Substitutions in a minibinder for a ribosome-associated protein from Acidaminococcaceae

Target sequence: MKKITIEIDTEYIPAVSLLKLAGVVESGGQASYEIEQGHVTMDGVVLKEKRKKVRPGSTVVLNHEYAIHVTG

Starting binder sequence: SAYERALERMYDEVDYEIDKALSKFPGTERLIYLIEDAVMDAVEAKDFKNLRKKIEDAAKPYSGAVQKSVRKLYPIIMRKIRKFFRENGQ

Predicted starting complex, target first:
């Protein structure tokens, strides 16, 4: 699984924005699709809310292919 | 709910306008996310007094062309936000 670390200086990043920032999707539309299809987990739990606030310390996984660790 | 669906549609429209304005400039991925966050914060707080300054300040490290695009983006964003509250507010 490919590991990506994304540092944020805000309190949170919305899940759809995180996928875009990490470069694992081509567009916001693709990010939304992946979330809606249940292909994204946050800390092992399926993430269906595309604007779920992701905070430092969490790991978001896309398609069992990318693991995005968010840091502060 | 119908309100939540309308809110999500408004965010989708705002995010589309931000991407359209900025994604053509290399290296703006963080700026795009910062503007998206600022909009979401302002909408949730129903407090827009500092939104223009916040997104323009976020753009300051970027080129003049990027900064100009952000200045043009603000009224577009606010038009969509106001439309949402007009149509779905009490």
């Amino acid at each position: 699984m490919k590991k990506i670390t994304i540092e944020i200086d805000t309190e949170y990043i919305p899940a759809v924005s995180l996928l875009k920032l990490a470069g694992v999707v081509e567009s916001g539309g693709q990010a939304s699709y992946e979330i809606e299809q249940g292909h994204v987990t946050m800390d092992g739990v399926v993430l269906k809310e595309k604007r779920k606030k992701v905070r430092p310390g969490s790991t978001v996984v896309l398609n069992h292919e990318y693991a995005i660790h968010v840091t502060g | 709910s119908a309100y939540e669906r309308a809110l999500e549609r408004m965010y989708d429209e705002v995010d589309y306008e931000i991407d359209k304005a900025l994604s053509k400039f290399p290296g703006t991925e963080r700026l795009i996310y910062l503007i998206e966050d600022a909009v979401m914060d302002a909408v949730e707080a129903k407090d827009f007094k500092n939104l223009r300054k916040k997104i323009e300040d976020a753009a300051k490290p970027y080129s003049g062309a990027v900064q100009k695009s952000v200045r043009k983006l603000y009224p577009i964003i606010m038009r969509k936000i106001r439309k949402f509250f007009r149509e779905n507010g009490q």

All structures and outcomes described here are computed predictions, and none has been measured.

1. Tyr33, in the binder's second helix, rests against target Ile8, Thr10, Ile13 and Leu21 and hydrogen-bonds to Thr10. What does Tyr33Leu do?

Prediction: The mutant ranks far lower than the starting design, which remains the running best. It cannot be placed on the target with confidence. Leucine probably lacks the reach to cover this largely nonpolar patch, and it has no hydroxyl to offer.

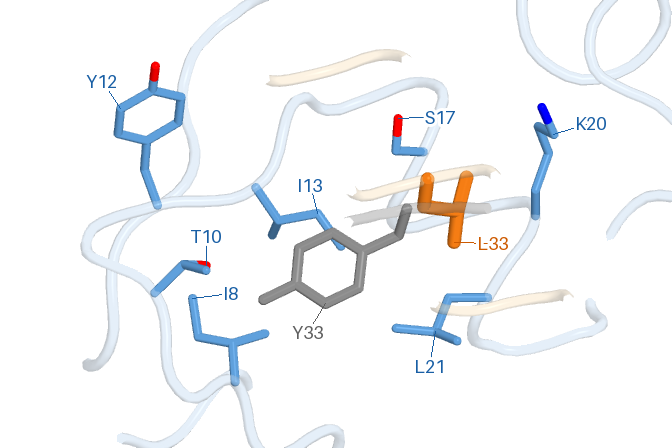
Tyr33Leu, with the old side chain in gray, the new one in orange and target residues, including Ile8, Thr10, Ile13 and Leu21, in blue. These views use one predicted model apiece and draw its polar contacts as dashes; the text goes by what most predictions agree on, which may be fewer bonds.

2. In the same helix, binder Glu36 hydrogen-bonds to target Ser17 and forms a salt bridge with target Lys20. How does Glu36Tyr fare?

Prediction: Predicted binding is greatly reduced. The tyrosine meets target Pro14 and Arg51, hydrogen-bonding to the latter, while binder Asp15 switches from Arg51 to target Lys20. Binder Asp37 and Met40 lose contacts with target Thr10 and Tyr12, suggesting that the bulky, uncharged ring unsettles its neighbors.

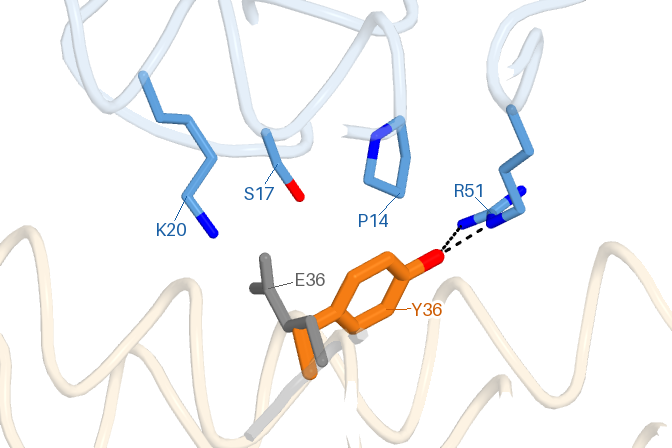
Glu36Tyr beside target Pro14, Ser17, Lys20 and Arg51.

3. Asp12, in the binder's first helix, forms salt bridges with target Lys50 and Arg51. What follows from Asp12Trp?

Prediction: This mutant ranks much lower, and no reliable bound arrangement emerges. A likely reason is that a large neutral ring cannot replace a carboxylate facing positive charges.

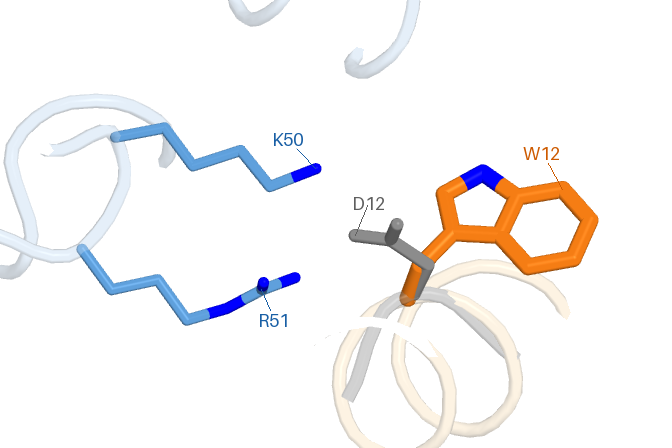
Asp12Trp, laid onto the earlier design's pose, with target Lys50 and Arg51.

4. Binder Arg30, in the second helix, hydrogen-bonds to the backbone of target Glu7. What is the effect of Arg30Met?

Prediction: Modelled binding is sharply reduced. Methionine lies against target Leu21, but its side chain cannot donate a hydrogen bond. Binder Tyr33 leaves target Ile8 and Leu21 and bonds to the backbone of target Tyr12, while binder Asp37 loses its bond to target Thr10. The arginine may help hold this helix in register.

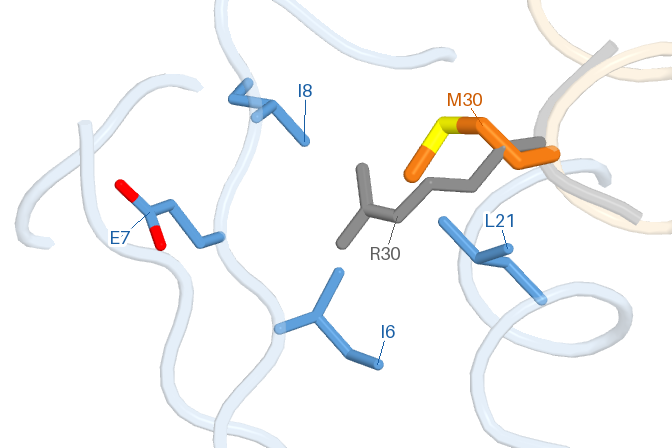
Arg30Met with target Ile6, Glu7, Ile8 and Leu21.

5. Glu8, in the binder's first helix, pairs its charge with target Arg51. Where does Glu8Asn rank?

Prediction: Far lower than the running best, with the binder's position left uncertain. Asparagine is shorter and neutral, so the missing salt bridge is a plausible cause.

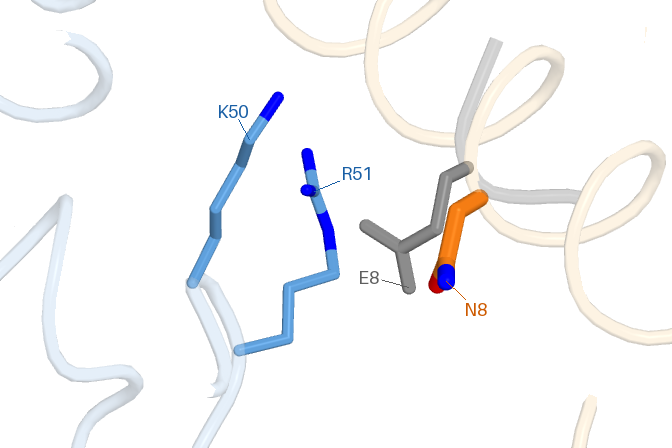
Glu8Asn with target Lys50 and Arg51.

6. Binder Asp15, further along the first helix, also forms a salt bridge with target Arg51. What happens with Asp15Phe?

Prediction: Predicted binding is improved, and the mutant becomes the running best. The ring settles against target Val16 and Arg51. Binder Arg30 gains contact with target Leu21, though binder Met40 parts from target Tyr12 and Lys53. Covering nonpolar surface seems to be worth more here than another charge beside the target's arginine.

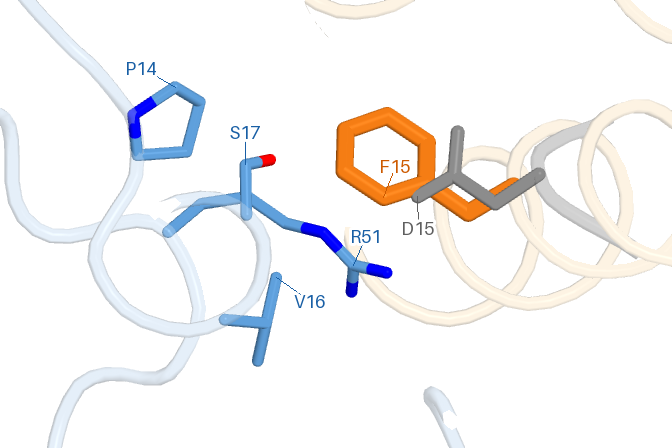
Asp15Phe among target Pro14, Val16, Ser17 and Arg51.

7. Leu34, in the binder's second helix, only grazes target Asp9 and Thr10. How does Leu34Asn compare?

Prediction: It ranks lower, so leucine stays. Asparagine grazes the same residues, and the contacts do not explain the drop. Its weaker preference for helices may contribute.

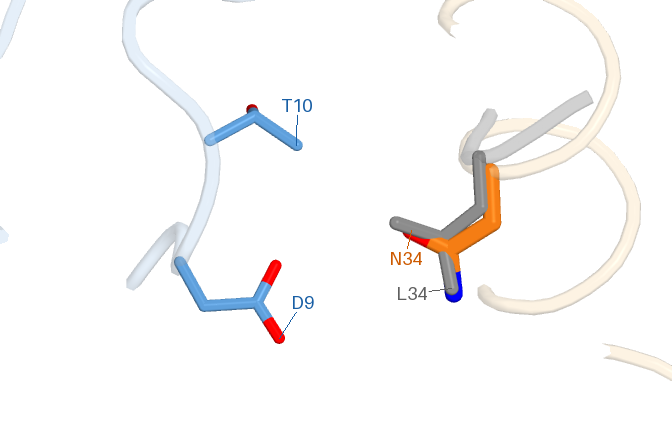
Leu34Asn near target Asp9 and Thr10.

8. Binder Asp37, in the second helix, hydrogen-bonds to target Thr10 and leans on target Tyr12. What does Asp37Val do?

Prediction: The mutant ranks higher and becomes the running best, now carrying Asp15Phe+Asp37Val. Valine fits against both target residues. Binder Met40 regains target Tyr12, binder Tyr33 hydrogen-bonds to the backbone of target Asp9, and a backbone hydrogen bond joins binder Tyr11 to target Arg51, although binder Arg30 loses target Leu21. A compact nonpolar group is probably easier to bury here than a charge.

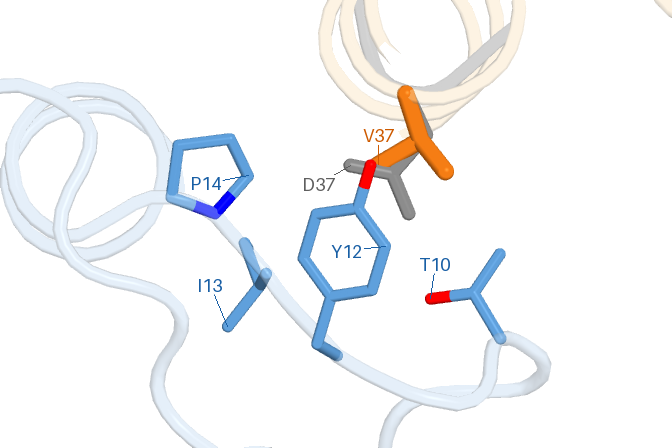
Asp37Val with target Thr10, Tyr12, Ile13 and Pro14.

9. In the running best, binder Asp12 still pairs with target Lys50 and Arg51. What comes of Asp12Tyr?

Prediction: Computed binding is greatly reduced. The tyrosine merely brushes target Gly29 and Ser32, and the salt bridges vanish. Binder Phe15 picks up target Pro14, but binder Tyr11 loses its backbone bond to target Arg51. As with tryptophan, a ring appears to be a poor substitute for the charge.

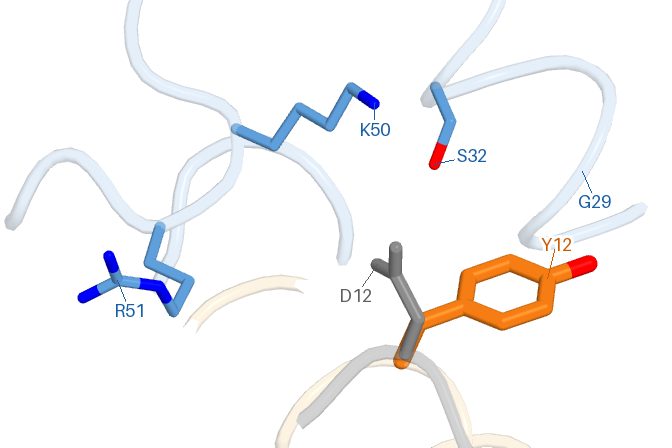
Asp12Tyr with target Gly29, Ser32, Lys50 and Arg51.

10. Met40, in the binder's second helix, stretches across target Tyr12, Pro14 and Arg51. How does Met40Val fare?

Prediction: The ranking is about the same, and the running best keeps methionine. Valine reaches only target Tyr12, which suggests that the longer side chain's other contacts add little.

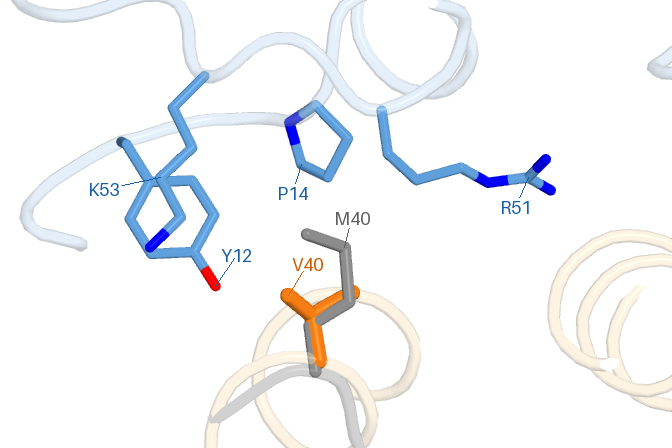
Met40Val beside target Tyr12, Pro14, Arg51 and Lys53.

11. Next along the helix, binder Asp41 both touches and hydrogen-bonds to target Tyr12. What is the effect of Asp41Leu?

Prediction: Predicted binding is essentially unchanged, and the substitution is not kept. Leucine sits against target Tyr12 without the hydrogen bond. Binder Val37 loses contact with that ring, and binder Tyr11 loses its backbone bond to target Arg51. Leucine's nonpolar surface may offset these losses.

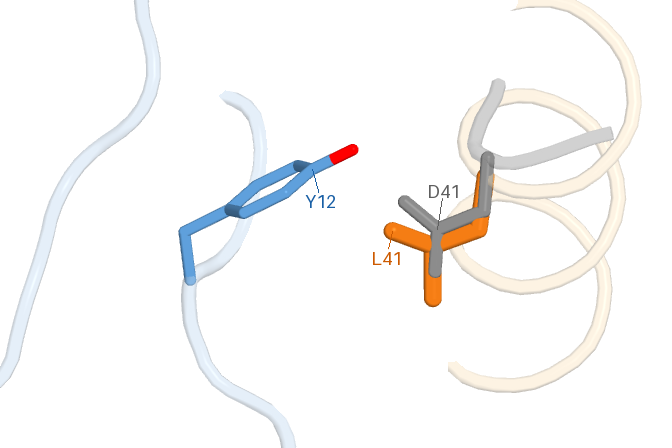
Asp41Leu next to target Tyr12.

12. What if binder Asp41, with its contact and hydrogen bond to target Tyr12, undergoes Asp41His instead?

Prediction: This mutant ranks roughly level with the running best, so aspartate stays. Histidine lies against target Tyr12, and binder Val37 again loses touch with it. Together, the two substitutions suggest that the aspartate's hydrogen bond is dispensable.

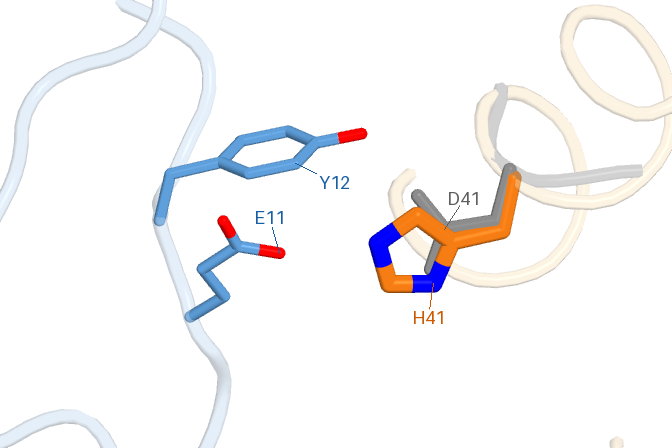
Asp41His with target Glu11 and Tyr12.

13. Binder Phe15 lies against target Val16 and Arg51 from the first helix. Where does Phe15Val rank?

Prediction: Lower, so phenylalanine is retained. Valine scarcely reaches target Arg51 and misses Val16. Binder Glu36 abandons target Lys20 to pair with Arg51 and touch target Pro14, while binder Arg30 regains target Leu21. Nonpolar character alone seems insufficient without the ring's size.

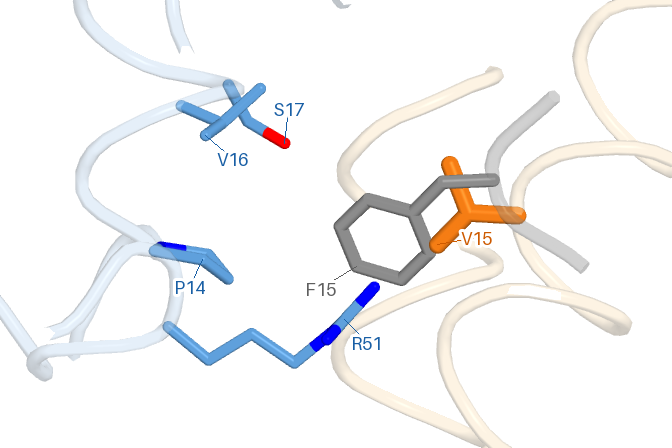
Phe15Val among target Pro14, Val16, Ser17 and Arg51.

14. Glu29, in the binder's second helix, makes only glancing contact with target Leu21. What happens with Glu29Tyr?

Prediction: Expected binding is about unchanged, and the running best stands. The tyrosine rests on target Lys20 and Leu21, but the added contact brings no clear benefit, perhaps because it lies at the rim of the interface.

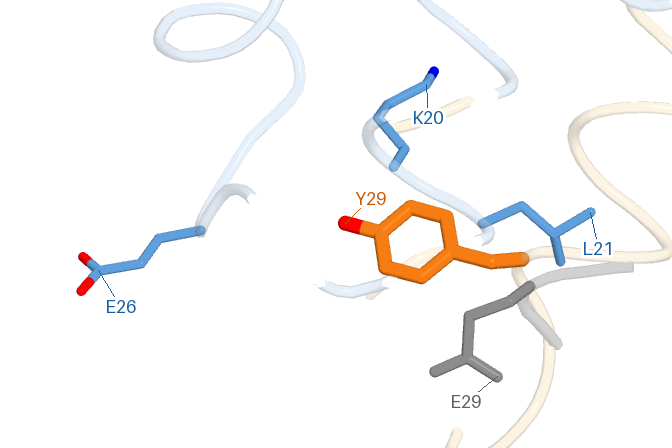
Glu29Tyr near target Lys20, Leu21 and Glu26.

15. Binder Tyr11, in the first helix, lies alongside target Arg51 and shares a backbone hydrogen bond with it. How does Tyr11Leu compare?

Prediction: The two designs rank about equally, and tyrosine is carried forward. Leucine preserves both interactions, so neither the aromatic ring nor its hydroxyl appears essential here.

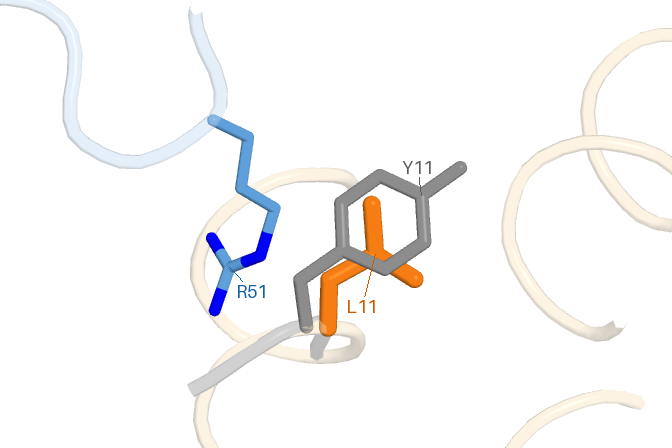
Tyr11Leu beside target Arg51.

16. Binder Asp12 has its salt bridges to target Lys50 and Arg51. What does the similarly sized replacement Asp12Asn do?

Prediction: Predicted binding is reduced, and aspartate stays. Asparagine hydrogen-bonds to the same target residues. Binder Glu8 gains a salt bridge with target Lys50, while binder Tyr11 loses its backbone bond to target Arg51. The drop is milder than with the aromatic substitutions, suggesting that both compact polar shape and negative charge matter.

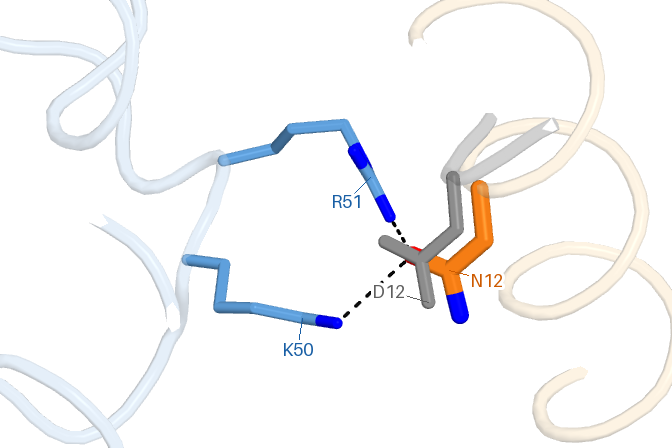
Asp12Asn with target Lys50 and Arg51.

The best design overall is mutant 8, with Asp15Phe+Asp37Val. It ranks far higher than the starting design, and its interface is predicted with confidence.

Final binder sequence: SAYERALERMYDEVFYEIDKALSKFPGTERLIYLIEVAVMDAVEAKDFKNLRKKIEDAAKPYSGAVQKSVRKLYPIIMRKIRKFFRENGQ

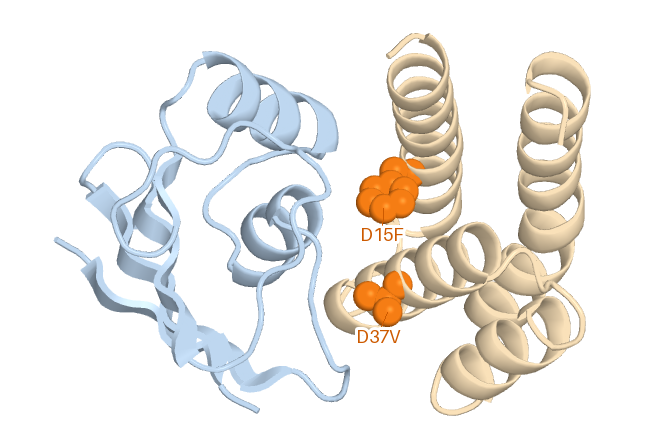
The whole final complex, with the target in pale blue, the binder in pale orange and the changed binder side chains, Phe15 and Val37, as orange spheres.

What does this target want from a binder?

On the binder's first helix, the predictions favor acidic side chains at positions 8 and 12, facing the target's basic Lys50 and Arg51, and a large nonpolar ring at position 15, against target Val16 and Arg51. On the second helix, they favor Arg30 bonding to the backbone of target Glu7, Tyr33 covering target Ile8, Thr10, Ile13 and Leu21, and Glu36 meeting target Ser17 and Lys20. Binder position 37 does better with nonpolar valine than with aspartate beside target Thr10 and Tyr12.

Binder positions 11, 29, 40 and 41 tolerate the substitutions tried, without clear gain. Binder Asp19 and Glu44 form modelled salt bridges with target Lys20 and Lys53, respectively, but no mutant tests their importance.

Within the binder, the predictions argue against removing the charge at 8 or 12, placing bulky rings at 12 or 36, trading the rings at 15 or 33 for smaller aliphatic groups, giving up the hydrogen-bond donor at 30, and putting asparagine at 34.